Mutational analysis of a nanobody designed against a bS18 acetyltransferase

The target is [ribosomal protein bS18]-alanine N-acetyltransferase from Alphaproteobacteria.

Target sequence: MTRPLSPAEMARLHAACFTTPRPWTEAEFADLLSSPLCFALTEDGGLLLGRAVAGEAELLTIAVAQALRRNGLGRRLMQGFLDEAAARGADSAFLEVAASNLAAQALYHAMGFAEAGRRRGYYHSPAGGSEDALILVRSLTKPS

Starting nanobody, numbered sequentially rather than by an antibody scheme: EVQLVESGGGLVQAGGSLRLSCVASGINRPLKLMAWYRQPPGNERDWVATIPGRGTLYADSVKGRFTVSRDNAKNTLYLQMNSLEPEDTATYYCWDVEEKIWGQGTLVTVSS

Computed backbone of the complex, before any changes:
């Protein structure tokens, strides 16, 4: 049984995983979790936040401790996201990911997401550079 | 097989409006994950807007001026373009994300 992470624990895990986009704060996690449209999935060393509104779901963030990535944790969190999104009535899902984050992109492609947009210069680094965000989308209803 | 055909392009003065259509043929399912892209002369194809579900996402350069809509009864995706600027001059393409197919494009020329 995994136990829930506190917003402080979420912020720490997120900070260990992200530089671009910037890590989210404890207050930001607490604020998101106060919304009935948002949901969190947690496992030891992993977290995912999603939001389901008006028949579509957005992956807000996913963070997996580097030492645990070989264990399929990211895939389990993503499968949980897809299941919860469908349970909430979403028939499609989307997310935005940094163009440089090749590991996350590989995970999303393996989970059936495909590129459908690009926001130029969307993410800013502390060093003053920027990089694009890719928009990836997936149907939650089976075609046929 | 699925084919996408864009139409509605043409010559328009700056400040004007056009509505583009993308009609899907050979489809036996509702349109779902669709996008608009454009290719300015001499440049690479650039993203305009996406319908990831029931909502819409827009590139910053067109937000507030362009509107995407869908009529599944007609298997048609629309792009309403208002307040056109010369920088909007491009060939506009629709993209079906699931089928991974492009339309042939429709040219929009915005004169100053």
């Amino acid at each position: 049984m995994t136990r829930p992470l506190s917003p402080a624990e979420m912020a720490r895990l997120h900070a260990a995983c992200f530089t671009t986009p910037r890590p989210w704060t404890e207050a930001e996690f607490a604020d998101l979790l106060s919304s009935p449209l948002c949901f969190a999935l947690t496992e030891d060393g992993g977290l995912l936040l999603g939001r389901a509104v008006a028949g579509e779901a957005e992956l807000l963030t996913i963070a997996v401790a580097q030492a645990l990535r070989r264990n399929g944790l990211g895939r389990r969190l993503m499968q949980g996201f897809l299941d919860e999104a469908a349970a909430r009535g979403a028939d499609s899902a989307f997310l935005e990911v940094a163009a440089s984050n090749l590991a996350a992109q590989a995970l999303y492609h393996a989970m059936g997401f495909a590129e459908a947009g690009r926001r130029r210069g969307y993410y800013h680094s502390p060093a003053g550079g920027s990089e694009d965000a890719l928009i990836l989308v997936r149907s939650l209803t089976k075609p046929s | 097989e699925v084919q996408l055909v864009e139409s509605g392009g043409g010559l328009v003065q700056a400040g004007g409006s056009l509505r583009l259509s993308c009609v899907a043929s050979g489809i036996n399912r509702p349109l779902k994950l669709m996008a608009w892209y454009r290719q300015p002369p001499g440049n690479e194809r650039d993203w305009v807007a996406t319908i990831p579900g029931r909502g819409t996402l827009y590139a910053d350069s067109v937000k507030g001026r362009f509107t995407v809509s869908r009529d599944n009864a007609k298997n048609t995706l629309y792009l309403q373009m208002n307040s056109l600027e010369p920088e909007d001059t491009a060939t506009y393409y629709c993209w079906d994300v699931e089928e991974k197919i492009w339309g042939q494009g429709t040219l929009v020329t915005v004169s100053s």

All structures, and all gains, losses and ties in binding, are computed rather than measured.

(1) The first variant combines Lys32Leu in CDR1 with Pro52Val in CDR2. Lys32 hydrogen-bonds to the target's Thr141, while Pro52 rests against target Phe94 and makes a backbone hydrogen bond to Ser92. No effect on affinity is expected, and the starting design remains the current lead. Leu32 only grazes the target, whereas Val52 keeps the proline's contacts and adds Val137. Binder Arg54 loses contact with target Gly55. Small gains and losses may cancel.

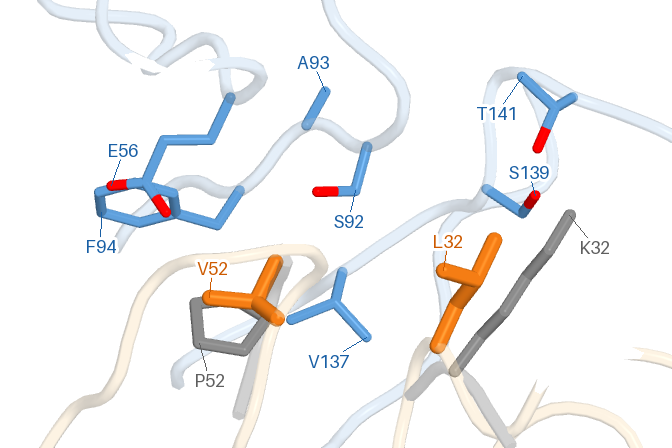
Pro52Val and Lys32Leu near target Ser92, Phe94, Val137 and Thr141, with old side chains gray, new ones orange and target residues blue. Only one of the repeated predictions is pictured each time, with dashes for its possible hydrogen bonds; the description keeps to bonds found in a majority of the models.

(2) Gly53Ser in CDR2 is paired with Glu98Leu in CDR3. Gly53 brushes the target's Glu56 and Ser92, and Glu98 brushes its Ser139. With these mutations, the binder is predicted to grip the target far worse. No reliable bound arrangement emerges, so there are no new contacts to interpret, and neither mutation can be singled out.

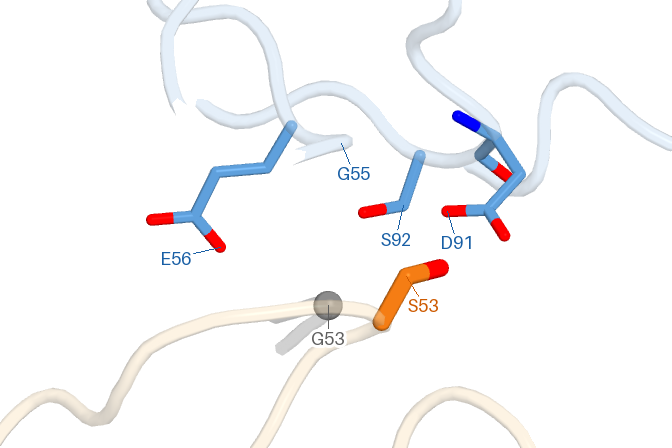
Gly53Ser, with the variant superimposed on the earlier design's pose, near target Gly55, Glu56, Asp91 and Ser92.

(3) Lys32Gly removes the side chain that hydrogen-bonds to target Thr141. With it in place, the modelled engagement is worse than that of the current lead. Gly32 makes no lasting contact, and binder Leu57 parts from target Ile135. Target Lys142 gains a salt bridge with binder Glu98 but also lies near the like-charged Arg29. In this background, these wider shifts may matter more than the lost hydrogen bond.

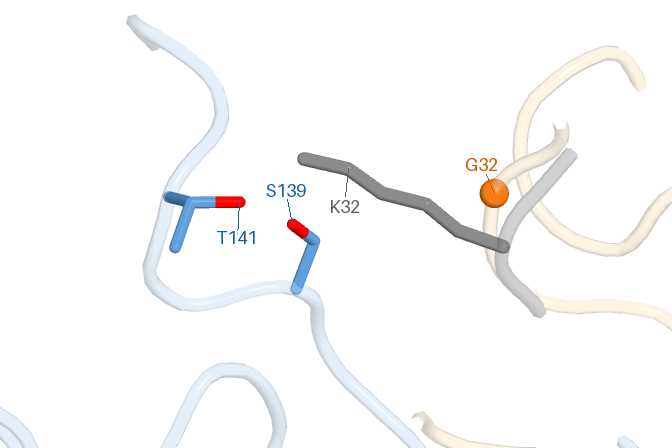
Lys32Gly beside target Ser139 and Thr141.

(4) Arg29Tyr, at a CDR1 position without persistent target contact, accompanies Pro52Val, at the position adjoining target Ser92 and Phe94. The variant shows a predicted loss of affinity. Tyr29 also stays clear of the target, and Val52 now holds only Val137. Binder Arg54 leaves target Gly55, and binder Lys63 approaches the similarly positive target Arg119. A looser CDR2 could explain the loss, although valine was tolerated in variant 1 and cannot simply be blamed.

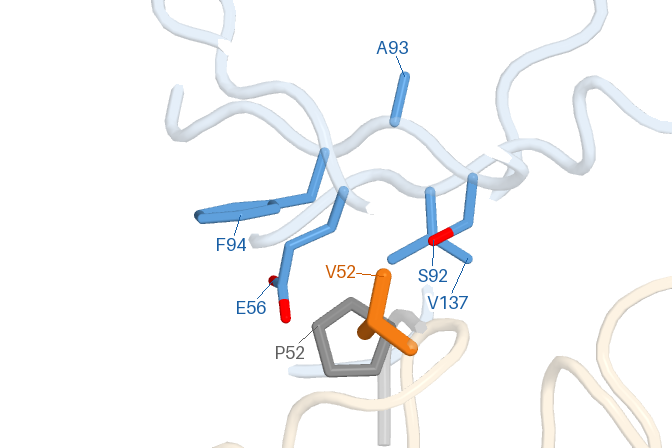
Pro52Val among target Glu56, Ser92, Phe94 and Val137.

(5) Gly53Phe puts an aromatic ring where glycine only skims the target's Glu56 and Ser92. Under this mutation, computed binding is worse. Phe53 lies against target Glu56, Ser92, Ala93, Phe94 and Val137, but binder Pro52 loses its hydrogen bond to Ser92, and Arg54 loses both Gly55 and its salt bridge with Asp91. In this version of the loop, the ring seems to win its contacts at its neighbors' expense.

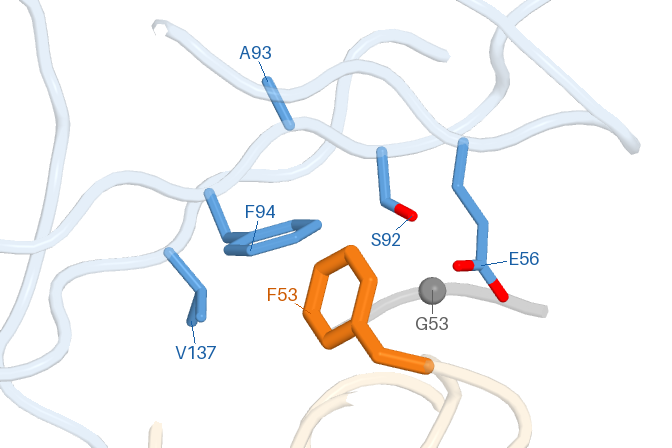
Gly53Phe, with the old binder superimposed on the new pose, near target Glu56, Ser92, Phe94 and Val137.

(6) Lys32Arg keeps the positive charge on the residue that hydrogen-bonds to target Thr141. The predicted effect on binding is neutral, and the lead is unchanged. Arg32 only brushes target Ser139, Thr141, Lys142 and Pro143, which suggests that the original hydrogen bond contributes little.

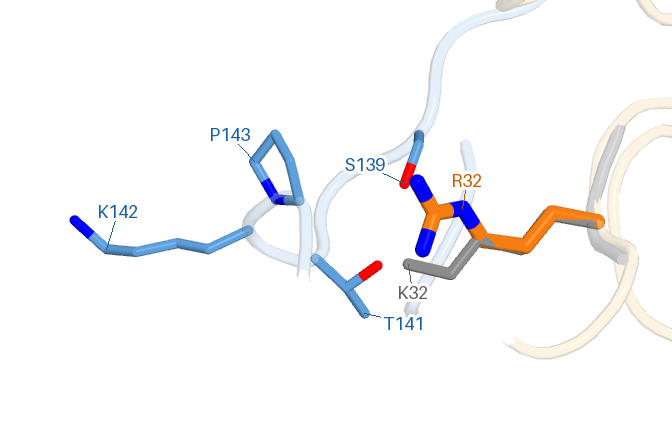
Lys32Arg near target Ser139, Thr141, Lys142 and Pro143.

(7) Lys32Leu, again replacing the partner of target Thr141, is combined with Tyr58Trp in CDR2, where the binder's backbone hydrogen-bonds to target Arg119. The expected effect on affinity is beneficial, and this variant becomes the current lead. Leu32 now sits against target Asp91, and Trp58 retains the backbone bond. The contacts do not clearly explain the gain, and neither mutation is tested alone.

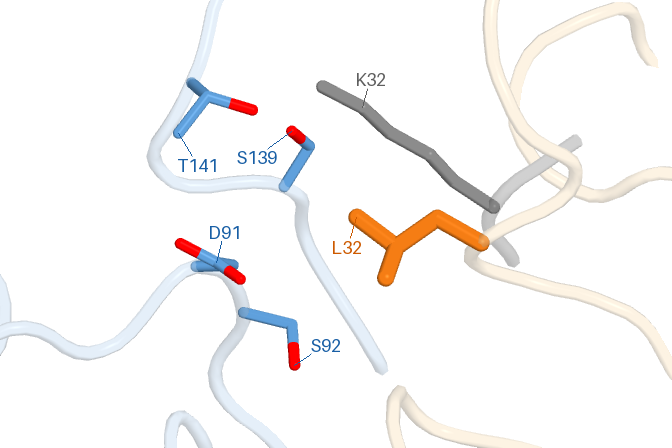
Lys32Leu near target Asp91, Ser92, Ser139 and Thr141.

(8) Gly53Lys introduces a long, positive side chain at the glycine that lightly touches target Glu56 and Ser92. This binder is predicted to grip the target far worse than the lead. Lys53 leans on target Asp91 without forming a salt bridge. Meanwhile, binder Pro52, Leu57 and Val97 lose target Phe94, Ile135 and Val137, respectively. Accommodating the lysine probably disturbs hydrophobic packing across the target's strands.

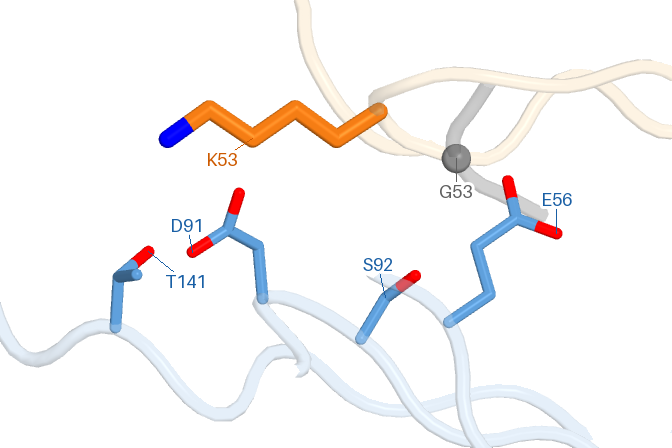
Gly53Lys near target Glu56, Asp91, Ser92 and Thr141.

(9) Arg54Thr replaces a CDR2 residue that forms a salt bridge with target Asp91 and a backbone hydrogen bond with Glu56. The target is predicted to be engaged about as well as by the lead, which is retained. Thr54 preserves the backbone bond and adds a hydrogen bond to the backbone of target Ala54. This may offset the salt bridge, which appears dispensable here.

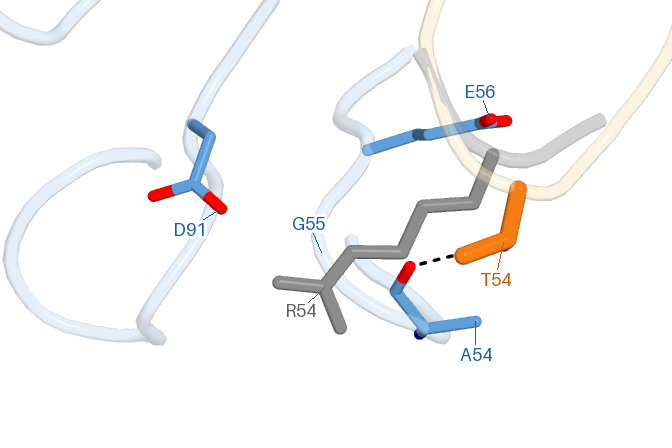
Arg54Thr near target Ala54, Gly55, Glu56 and Asp91.

(10) Pro30Val in CDR1 is introduced with Pro52Leu, Gly53Phe and Gly55Lys in CDR2. Pro30 has no stable target contact, Pro52 meets target Ser92 and Phe94, Gly53 skims Glu56 and Ser92, and Gly55 hydrogen-bonds to Glu56 through its backbone. The variant gives a predicted affinity gain and becomes the current lead. Val30 remains out of contact. Leu52 covers target Glu56, Phe94 and Val137, while Lys55 lies along Glu56 and Phe94. Phe53 rests on target Asp91 and makes a backbone bond to Glu56. Binder Arg54 also settles against Glu56, and Trp95 hydrogen-bonds to the backbone of target Glu115. The remodelled loop may let the ring fit where it did not in variant 5, but the credit belongs to the set.

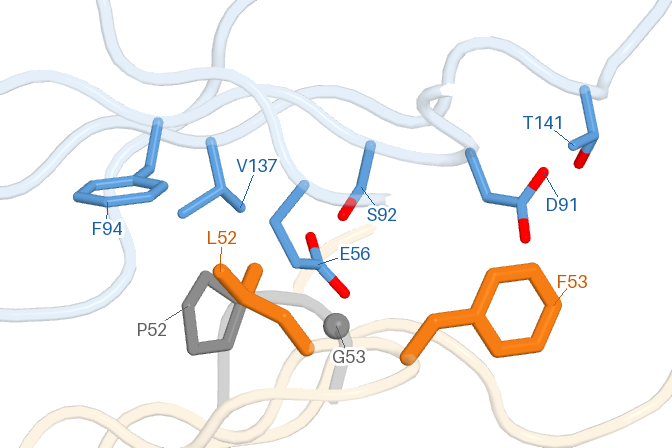
Pro52Leu and Gly53Phe near target Glu56, Asp91, Ser92, Phe94 and Val137.

(11) Leu32Gly removes a side chain that by now only grazes target Thr141. Under this mutation, computed binding is better, and the variant becomes the current lead. Gly32 has no persistent contact, but binder Phe53 gains target Ser139 while giving up its backbone bond to Glu56. Removing the leucine plausibly makes room for the ring. That would fit variant 3, where glycine was unfavorable and position 53 had no ring to benefit.

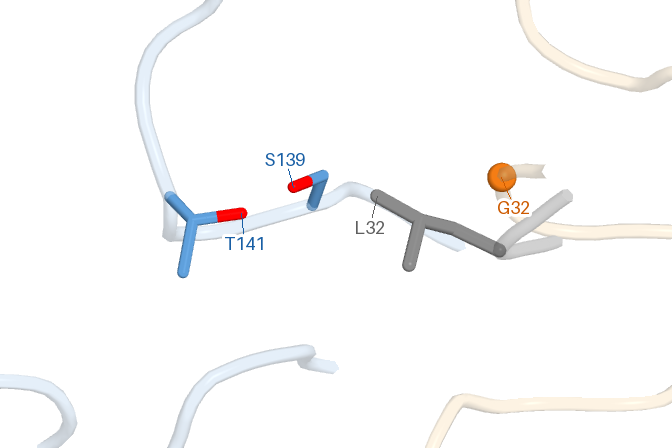
Leu32Gly beside target Ser139 and Thr141.

(12) Leu52Phe, Phe53Met, Arg54Gln and Glu98Ile are made together. Leu52 contacts target Glu56, Phe94 and Val137, and Phe53 contacts Asp91, Ser92 and Ser139. Arg54 engages target Gly55, Glu56 and Asp91, while Glu98 has no regular partner. The predicted effect on binding is strongly unfavorable. Phe52 keeps the leucine's contacts and adds Ser92, but Met53 merely brushes Glu56, Gln54 retains only the backbone bond, and Ile98 grazes Ser139. Binder Lys55 loses target Glu56 and Phe94, and Val97 loses Ala114. Reduced CDR2 packing is a likely cause, though no single mutation is isolated.

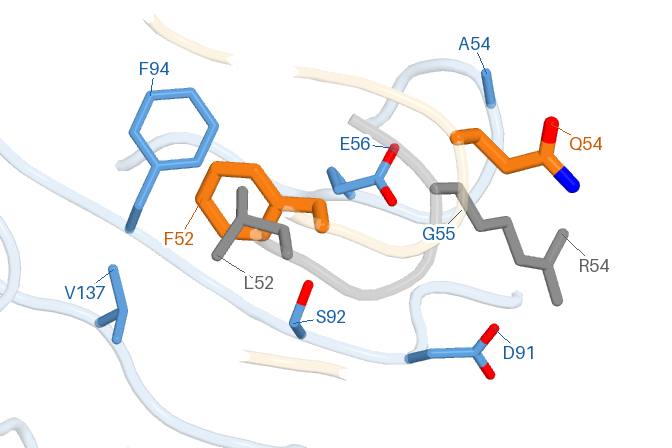
Leu52Phe and Arg54Gln near target Glu56, Asp91, Ser92, Phe94 and Val137.

(13) Leu57Ala and Trp58Leu shrink adjacent CDR2 residues. Leu57 nestles against target Phe94 and Ile135, and Trp58 makes the backbone bond to Arg119. The expected effect on affinity is severely detrimental. Leu58 keeps that bond, but Ala57 no longer holds the target. Alanine is probably too short to cover this hydrophobic patch, although removing the tryptophan may also contribute.

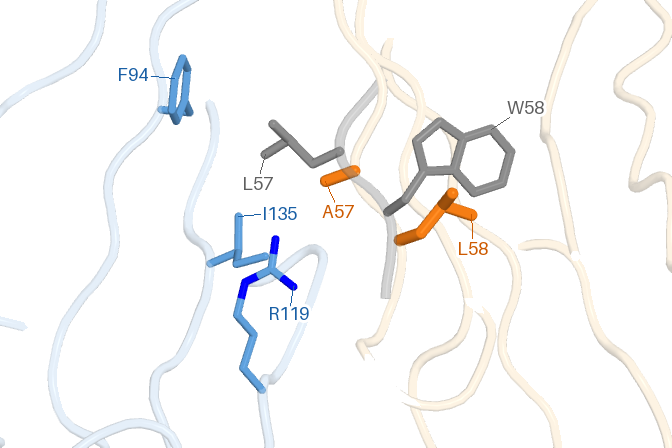
Leu57Ala and Trp58Leu near target Phe94, Arg119 and Ile135.

(14) Phe53His changes the ring that lies against target Asp91, Ser92 and Ser139. This binder is predicted to grip the target about the same, so the lead stands. His53 stays against Asp91 and Ser92, hydrogen-bonds to Ser139 and the Asp91 backbone, and restores the backbone bond to Glu56. These polar surroundings seem to accept either ring, with hydrogen bonds making up for lost hydrophobic surface.

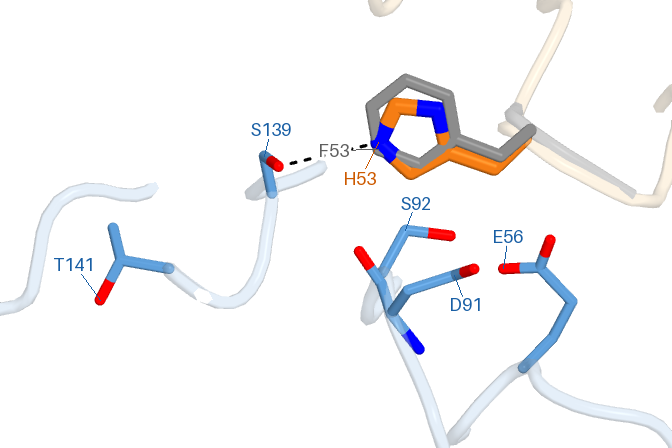
Phe53His near target Glu56, Asp91, Ser92 and Ser139.

(15) Leu33Val shortens a CDR1 side chain that spans target Val137, Arg138 and Ser139. With it in place, the modelled engagement is far worse than that of the lead. Val33 reaches only Val137. Binder Phe53 regains its backbone bond to Glu56 but loses Ser139, Lys55 loses Glu56, and Val97 loses Val137. Leucine's extra reach appears to support packing by all three CDRs.

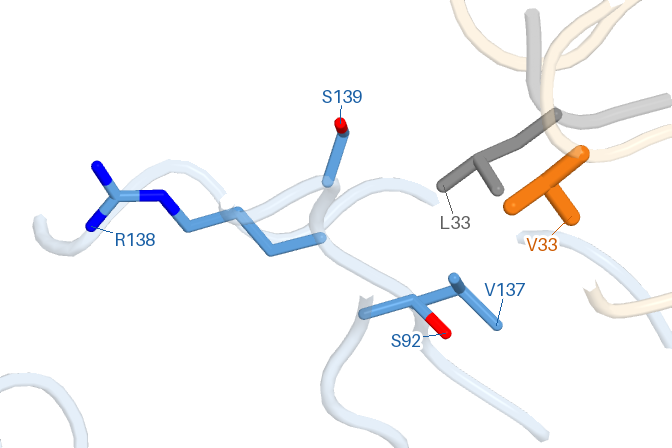
Leu33Val near target Val137, Arg138 and Ser139.

The best design overall is variant 11, which is predicted to bind far better than the starting nanobody, with a confidently modelled interface. It carries Pro30Val, Lys32Gly, Pro52Leu, Gly53Phe, Gly55Lys and Tyr58Trp.

Final sequence: EVQLVESGGGLVQAGGSLRLSCVASGINRVLGLMAWYRQPPGNERDWVATILFRKTLWADSVKGRFTVSRDNAKNTLYLQMNSLEPEDTATYYCWDVEEKIWGQGTLVTVSS

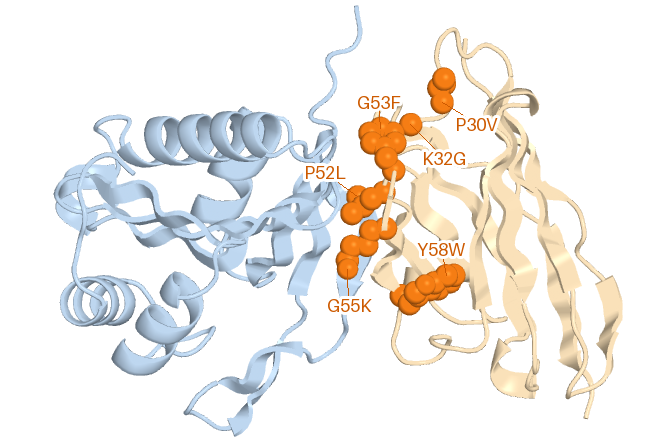
The whole final complex, with the target pale blue, the binder pale orange and side chains that differ from the start as orange spheres.

The predictions favor a binder that covers the target's strand residues Phe94, Ile135 and Val137 with hydrophobic side chains of sufficient reach: Leu33, Leu52, Leu57 and Val97. Beside these, they favor a phenylalanine or histidine ring at binder position 53, facing target Asp91, Ser92 and Ser139, in the company of Leu52, Lys55 and Gly32. Position 54 accepted arginine or threonine where tested, both keeping the backbone bond to target Glu56.

The rest of the modelled interface is largely polar. Binder Tyr37, Trp47, Thr50 and Trp95 hydrogen-bond to the target backbone from Glu115 to Gly117, and Trp47 also lies across Gly117 to Arg119 and Ile135. The Trp58 backbone bonds to target Arg119, and the acidic Glu44 and Asp46 pair with target Arg120. Apart from position 58, these residues were never varied, so their importance is inferred from structure alone.

The predictions disfavor shortening Leu33, shrinking Leu57 and Trp58 together, and placing lysine or phenylalanine at position 53 of an otherwise unadapted loop. A new contact appears worthwhile only when the surrounding packing survives it.